# Shaping an antibody against a helix-turn-helix protein

The target is a helix-turn-helix domain-containing protein from Actinomycetes, possibly a single domain of it. The site spans two helical segments, a strand and neighboring loops. The binder is an antibody Fv, numbered sequentially along VH and VL. Nothing here is measured: structures and binding effects are all computational predictions.

Target: MNSERLSGLGLEPVLTTSELAEYLGVHVQAIYDLRTDGRGPAGMRVGREIRYRVSDVIRWLDGIHESQAVPAFGGEA

Starting design: VH: QVQLQQPGAEVVKPGASVRLSCKASGYTFARHKMNWVKQRPGQGLEWIGNIFTRFNRINHNEKFKSKATLTADTSSSTAYMQLSSLTSDDSAVYYCAREDTDYGDLDYWGQGTTLTVSS VL: DVQMTQSPASLSVSVGETVTITCRASENISIMLAWYQQKQGKSPQLLVYAASNLEAGVPSRFSGSGSGTQYSLKINSLQSEDFGSYYCQHIYNDPYTFGSGTKLEIK

The two are predicted to dock like this:
């Protein structure tokens, strides 16, 4: 069942670990490391399979922006 | 019920090219990388490369980058490997193998195609 | 590239014995290692994924272990159907190289 049919059922698409790794340009081990450290997107276990909702990946991406060192901005305020 | 079907044998002349096929069934073809593995008679396994059809991403063992071209046809659920400029060193069994989506292991293997490069 | 050193190259043993096959990686592969069995004239079959997890249908006399650079496959109480060749493979980074193999023969 493709993503268009899932949307018709009101179900959002999910990614596998290899799909998420490919999207981020990393090896799957990096996804596992993030998961083990609690720093990765929320995942769902279905047996030995791991799935990631696209909405959870987006939320995670929004939350992982590196901080900027901007003391000059804080000094001006 | 995952199955990977490969032709049993191919005989080709030196200097020619050959395209080996691997027809998949029983799973969502584009969601799994397809791997190719070479085994010369009495020898071990050599990883050639893989293809991730969903992203059109190909990774090669550098040793095989100029020898092997990996493609796939999602509509027929078939992976292909073209081997060019064939020599006797290319005579081997070539396996296709499905990659697990999460751990990267090769969980299902084809029966292999025995390629003979002979004058 | 990660180099995989597999040992021994061959082993002559009797049914009922316990064997251990080892793979050493040239750098940390973080348990990204699989074990395969290949019987004479057949395709390889997955035995162990992620270093220590048995594939479904694999008898419990097989076990995988290890971390970092050193990994082992152990076969307890060898059966006649266990003779053949065994390969490790790392799946840490490209190229996903195999060990050179271990041929397990009847003594």
């Amino acid at each position: 069942m493709n993503s268009e049919r899932l949307s018709g059922l009101g179900l959002e698409p999910v990614l596998t670990t290899s799909e998420l790794a490919e999207y981020l340009g990393v090896h799957v081990q990096a996804i596992y490391d993030l998961r083990t450290d609690g720093r990765g997107p929320a995942g769902m276990r279905v047996g030995r399979e791991i799935r990631y909702r696209v909405s959870d990946v987006i939320r995670w991406l929004d939350g992982i922006h590196e901080s900027q060192a901007v003391p000059a901005f804080g000094g001006e305020a | 019920q995952v199955q990977l079907q490969q032709p049993g044998a191919e005989v080709v002349k030196p200097g020619a090219s050959v395209r080996l096929s691997c027809k998949a069934s029983g799973y969502t073809f584009a969601r799994h990388k397809m791997n190719w593995v070479k085994q010369r008679p009495g020898q071990g396994l050599e990883w050639i490369g893989n293809i991730f059809t969903r992203f059109n991403r190909i990774n090669h063992n550098e040793k095989f980058k100029s020898k092997a071209t990996l493609t796939a046809d999602t509509s027929s659920s078939t992976a292909y490997m073209q081997l060019s400029s064939l020599t006797s060193d290319d005579s081997a069994v070539y396996y296709c193998a499905r990659e697990d989506t999460d751990y990267g292991d090769l969980d299902y293997w084809g029966q292999g195609t025995t390629l003979t490069v002979s004058s | 590239d990660v180099q995989m050193t597999q040992s021994p190259a061959s082993l002559s043993v009797s049914v009922g014995e316990t064997v251990t096959i080892t793979c050493r990686a040239s750098e940390n592969i973080s348990i990204m290692l699989a074990w395969y069995q290949q019987k004479q004239g057949k395709s390889p079959q997955l035995l162990v994924y992620a270093a220590s997890n048995l594939e479904a249908g694999v008898p419990s006399r097989f076990s995988g272990s290890g971390s970092g650079t050193q990994y082992s496959l152990k076969i307890n109480s060898l059966q006649s159907e266990d003779f053949g060749s065994y390969y490790c493979q790392h799946i840490y980074n490209d190229p996903y190289t195999f060990g050179s193999g271990t041929k397990l023969e009847i003594k």

Each candidate is built on the current lead, initially the starting design, and compared with it.

## VH and the acidic helix

If the VH F55L candidate were built, would it bind better than the current lead? Probably not; it is predicted to fall short. In CDR-H2, F55 lies against target E19 and E22. The leucine candidate cannot be placed reliably, but a broad ring may cover those side chains better.

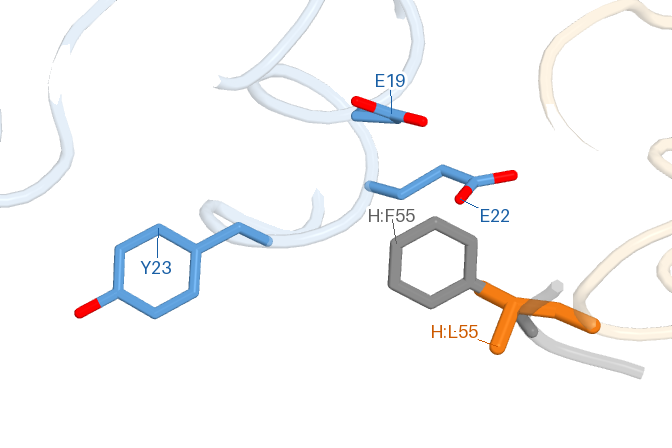
VH F55L is shown by target E19, E22 and Y23, with the old side chain gray, the new one orange and target residues blue. Each close-up shows one of several predicted models, with close polar atoms joined by dashes; the discussion ignores those that don't recur across predictions.

Should VH R31F, R54H and R57H go into affinity maturation? No; together they are predicted to undermine binding severely. R31 in CDR-H1 and R54 in CDR-H2 form salt bridges with target E19, while R57 pairs with E22. No dependable pose emerges. Stripping positive charge from opposite an acidic helix is a plausible cause.

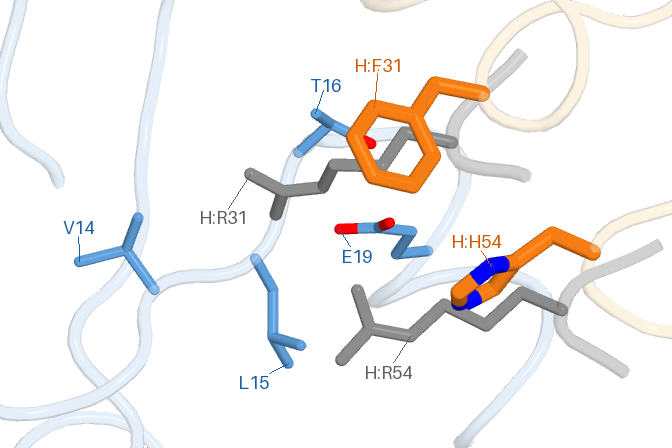
VH R31F and R54H are shown by target V14, L15, T16 and E19.

Does the VH F55K candidate gain or lose affinity? It loses heavily in the prediction. Lysine might seem suited to target E19 and E22, yet the complex becomes uncertain. As with leucine, the missing ring may matter, and charge apparently cannot replace it.

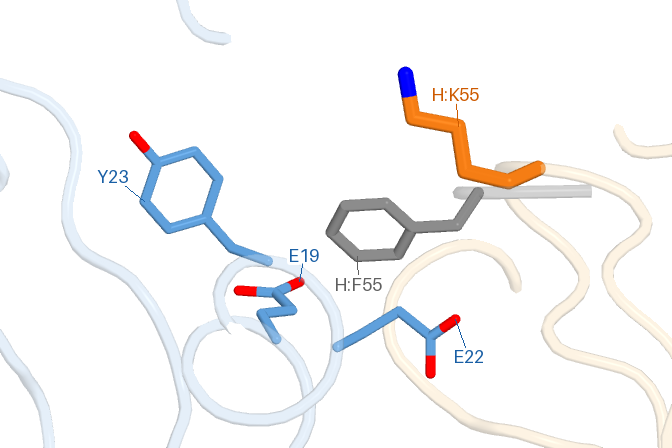
VH F55K, laid onto the earlier design's pose, is shown by target E19, E22 and Y23.

## Both helices and the strand

Would a candidate with VH D105E, VL M32F and VL D94Y outbind the current lead? Most likely, yes, by prediction, and it becomes the current lead. In CDR-L1, M32 packs against target Q29, whereas F32 also covers V28 and Y32. In CDR-L3, Y94 rests on target H27, which the aspartate only grazed, and VH F55 now reaches target Y23.

Meanwhile, CDR-H3 gives up its salt bridges from positions 100 and 105 to target R48, plus hydrogen bonds to T17 and S18. Broader aromatic packing may outweigh these losses, though no mutation is tested alone.

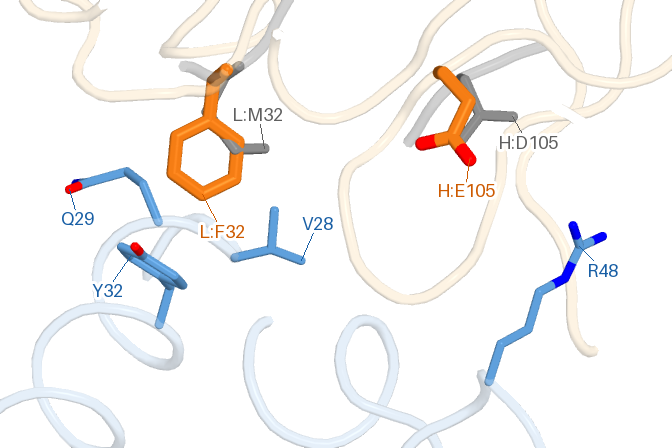
VL M32F and VH D105E are shown by target V28, Q29, Y32 and R48.

Does VH H32Y belong in affinity maturation? It is optional; predicted binding is about the same, so the current lead stays. This CDR-H1 histidine has no steady contact, and tyrosine merely brushes target E49 and R51. VH F55 also loses touch with target Y23.

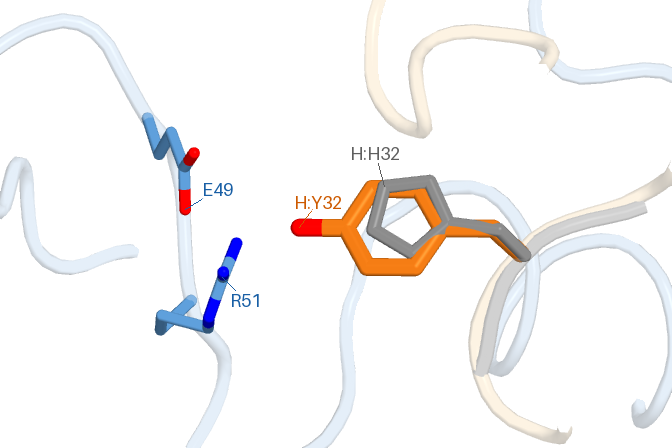
VH H32Y is shown by target E49 and R51.

Is affinity gained or lost with VH R54S? Neither; computed affinity barely changes, and the mutation is not kept. Serine gives up the arginine's packing and salt bridge with target E19. VH R31 also pairs with E19, which may make R54 dispensable.

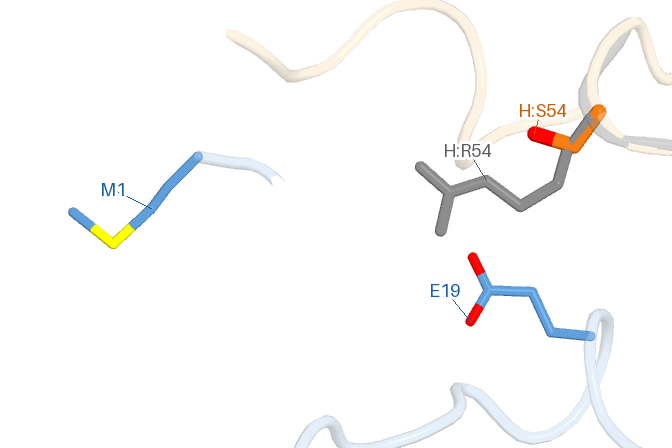
VH R54S is shown by target M1 and E19.

Assuming VH K33H, VL I31R and VL F32D were combined, would they beat the current lead? Probably not; predicted binding falls far short. VH K33 only skims target E22, but VL I31 packs against target Y32, and VL F32 covers V28, Q29 and Y32. The new pose is unresolved, though charges seem ill suited to this uncharged patch.

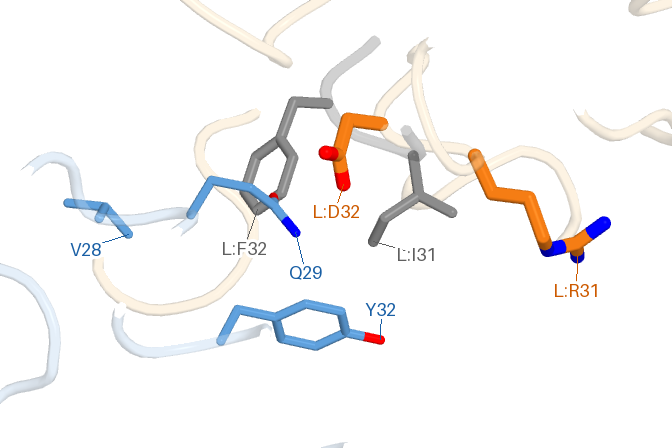
VL F32D and I31R are shown by target V28, Q29 and Y32.

Should VH F55M, VL S30Y and VL F32M enter affinity maturation? No; modelled binding suffers badly. VL S30 is marginal, just reaching target Y32, while each phenylalanine covers part of a target helix. Flexible methionines may replace those rings poorly, but without a trustworthy pose this remains an inference.

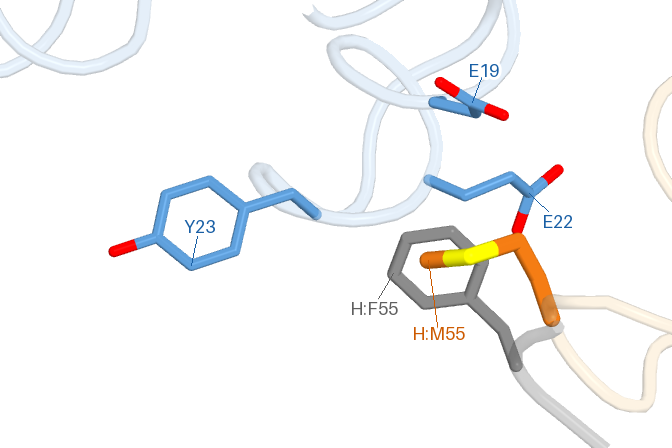
VH F55M is shown by target E19, E22 and Y23.

Do VH K33Q, VH D102S and VL I31Y raise or lower affinity? They lower predicted affinity sharply, leaving no reliable pose. In CDR-H3, D102 hydrogen-bonds to target T17 and the backbone of I50, a span serine may be too short to bridge. Altering VL I31 against target Y32, or VH K33 near E22, could also contribute.

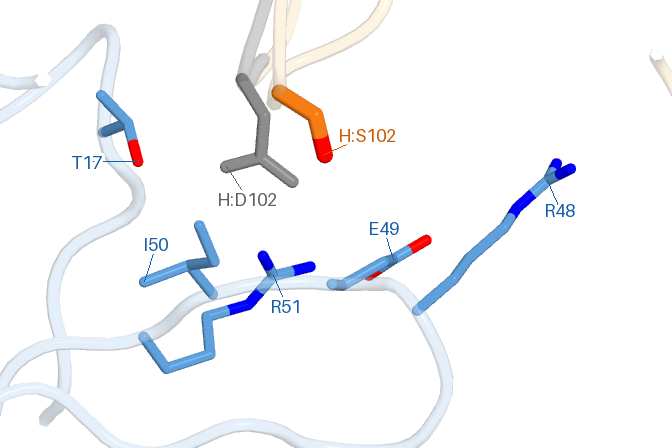
VH D102S, laid onto the earlier design's pose, is shown by target T17, R48, E49, I50 and R51.

## Around the target's loops

Would VH R31I, VH T101N and VL Y49R together outdo the current lead? Probably not; they are expected to bind far worse. VH I31 packs against target E19 but lacks the arginine's salt bridge and its hydrogen bond to the V14 backbone. In the VL framework, R49 puts positive charge beside target R48, which tyrosine only brushed.

VH N101 preserves the threonine's contacts with target T16 and S18 and adds a hydrogen bond, while VH D102 gains contacts with T17 and R51. The lost pairing and new repulsion probably outweigh these gains.

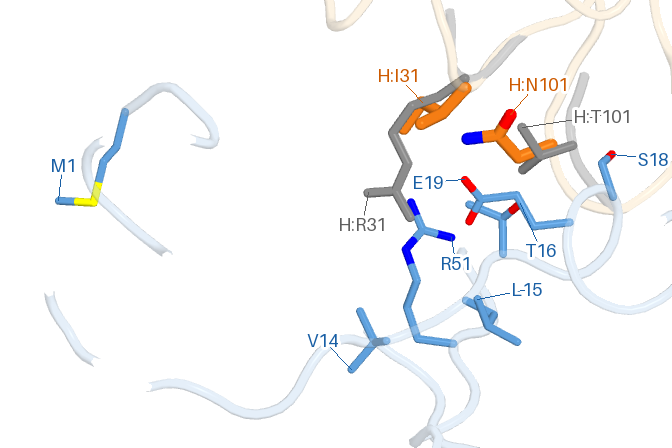
VH T101N and R31I are shown by target V14, T16, S18, E19 and R51.

Are VH R31N, VL Y49E and VL Y96N worth taking into affinity maturation? No; the prediction is much weaker binding. Glutamate could complement target R48, but the candidate has no convincing pose. It removes both VH R31's charge opposite target E19 and the CDR-L3 tyrosine that packs against and hydrogen-bonds to target H27. Either loss could matter.

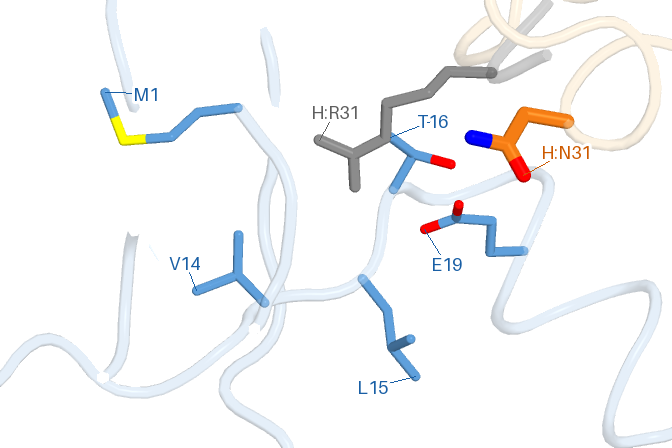
VH R31N is shown by target V14, L15, T16 and E19.

Does a candidate with VH T53A, VH G104A and VL N93K gain or lose affinity? It gains predicted affinity and becomes the current lead. VH position 53 has no steady contact either way, VH A104 newly grazes target V28, and VL position 93 still only skims H27. VH R31 is no longer close to the like-charged target R51, and VH F55 leaves Y23. These small shifts do not clearly explain the gain, though replacing glycine might steady CDR-H3.

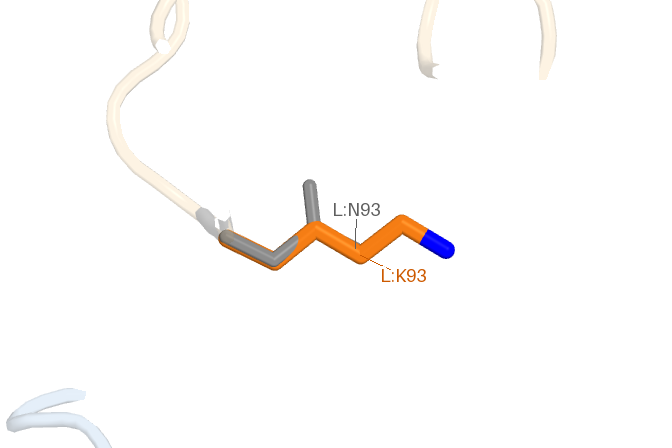
VL N93K is shown, with no target residue close enough to draw.

## The third CDR loops and their neighbors

If built, would the VH F52I, VH R54Q and VL Y96M candidate surpass the current lead? Probably not; computed binding is far poorer, and the pose is uncertain. VH F52 lies across target S18, E19 and E22, and VL Y96 holds H27. Since VH R54 tolerates serine, suspicion falls mainly on the lost rings.

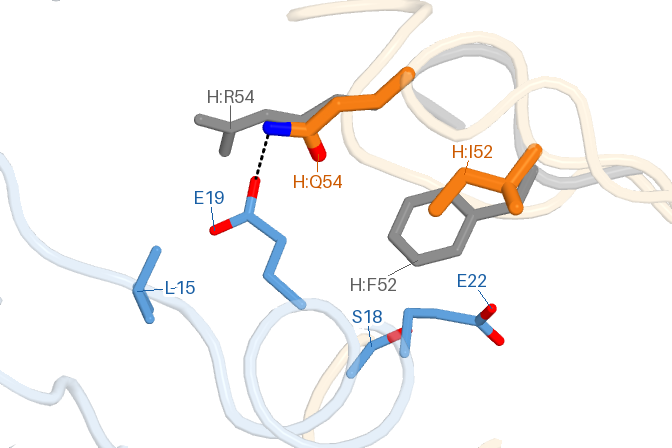
VH F52I and R54Q are shown by target L15, S18, E19 and E22.

Should affinity maturation include VH K33V, D100W and T101W? No; they are expected to damage binding greatly. K33 sits just within reach of target E22. In the current lead, D100 pairs with target R48, while T101 packs against T16 and bonds backbone to backbone with S18. Adjacent tryptophans may crowd this close fit, though no reliable pose confirms it.

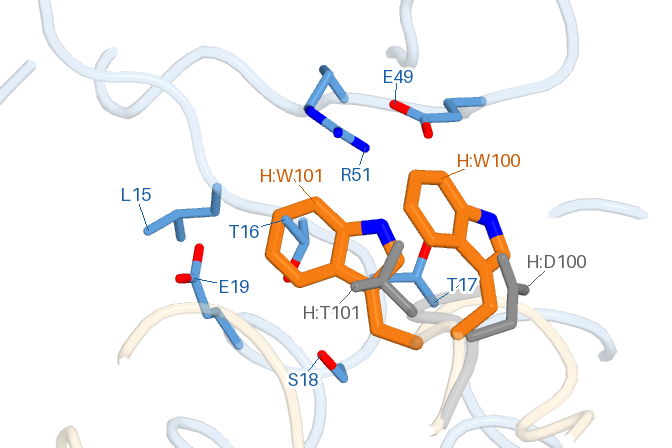
VH T101W and D100W, laid onto the earlier design's pose, are shown by target T16, T17, S18, E49 and R51.

Does VL I91T gain or lose affinity? It gains in the prediction and becomes the current lead. Both isoleucine and threonine hydrogen-bond to target H27 through their backbone, so the contacts offer no explanation. The smaller, polar side chain may simply sit better within the antibody.

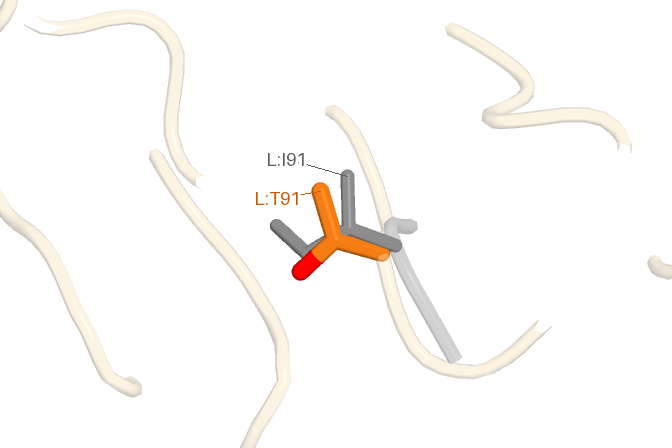
VL I91T is shown, with no target residue close enough to draw.

## What this target wants

The best design carries VH T53A, G104A and D105E with VL M32F, I91T, N93K and D94Y. Its interface is modelled confidently, and it is predicted to bind far better than the starting design.

Final design: VH: QVQLQQPGAEVVKPGASVRLSCKASGYTFARHKMNWVKQRPGQGLEWIGNIFARFNRINHNEKFKSKATLTADTSSSTAYMQLSSLTSDDSAVYYCAREDTDYAELDYWGQGTTLTVSS VL: DVQMTQSPASLSVSVGETVTITCRASENISIFLAWYQQKQGKSPQLLVYAASNLEAGVPSRFSGSGSGTQYSLKINSLQSEDFGSYYCQHTYKYPYTFGSGTKLEIK

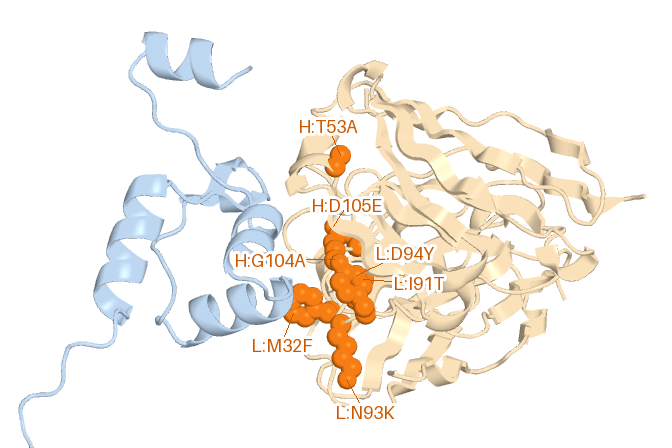
The whole final complex shows the target in pale blue, the binder in pale orange and side chains that differ from the start as orange spheres.

Against target E19 and E22, the predictions favor aromatic rings at VH 52 and 55, flanked by arginines at VH 31 and 57. VH R54 appears replaceable. Near the strand, they favor keeping compact VH T101 and the hydrogen bonds of VH D102. Target R48 suits acidic partners: VH D100, VH E105 and VL E55 all pair with it in the final model.

Target V28, Q29 and Y32 suit uncharged packing from VL I31, F32 and Y92 and VH Y103. Target H27 is held by VL Y94, Y96 and the CDR-L3 backbone, with threonine preferred over isoleucine at VL 91.

The predictions argue against replacing VH F55. More tentatively, because these mutations come in groups, they discourage removing VH R31 or the other contacting rings, charging the CDR-L1 patch, crowding CDR-H3, or placing positive charge beside target R48.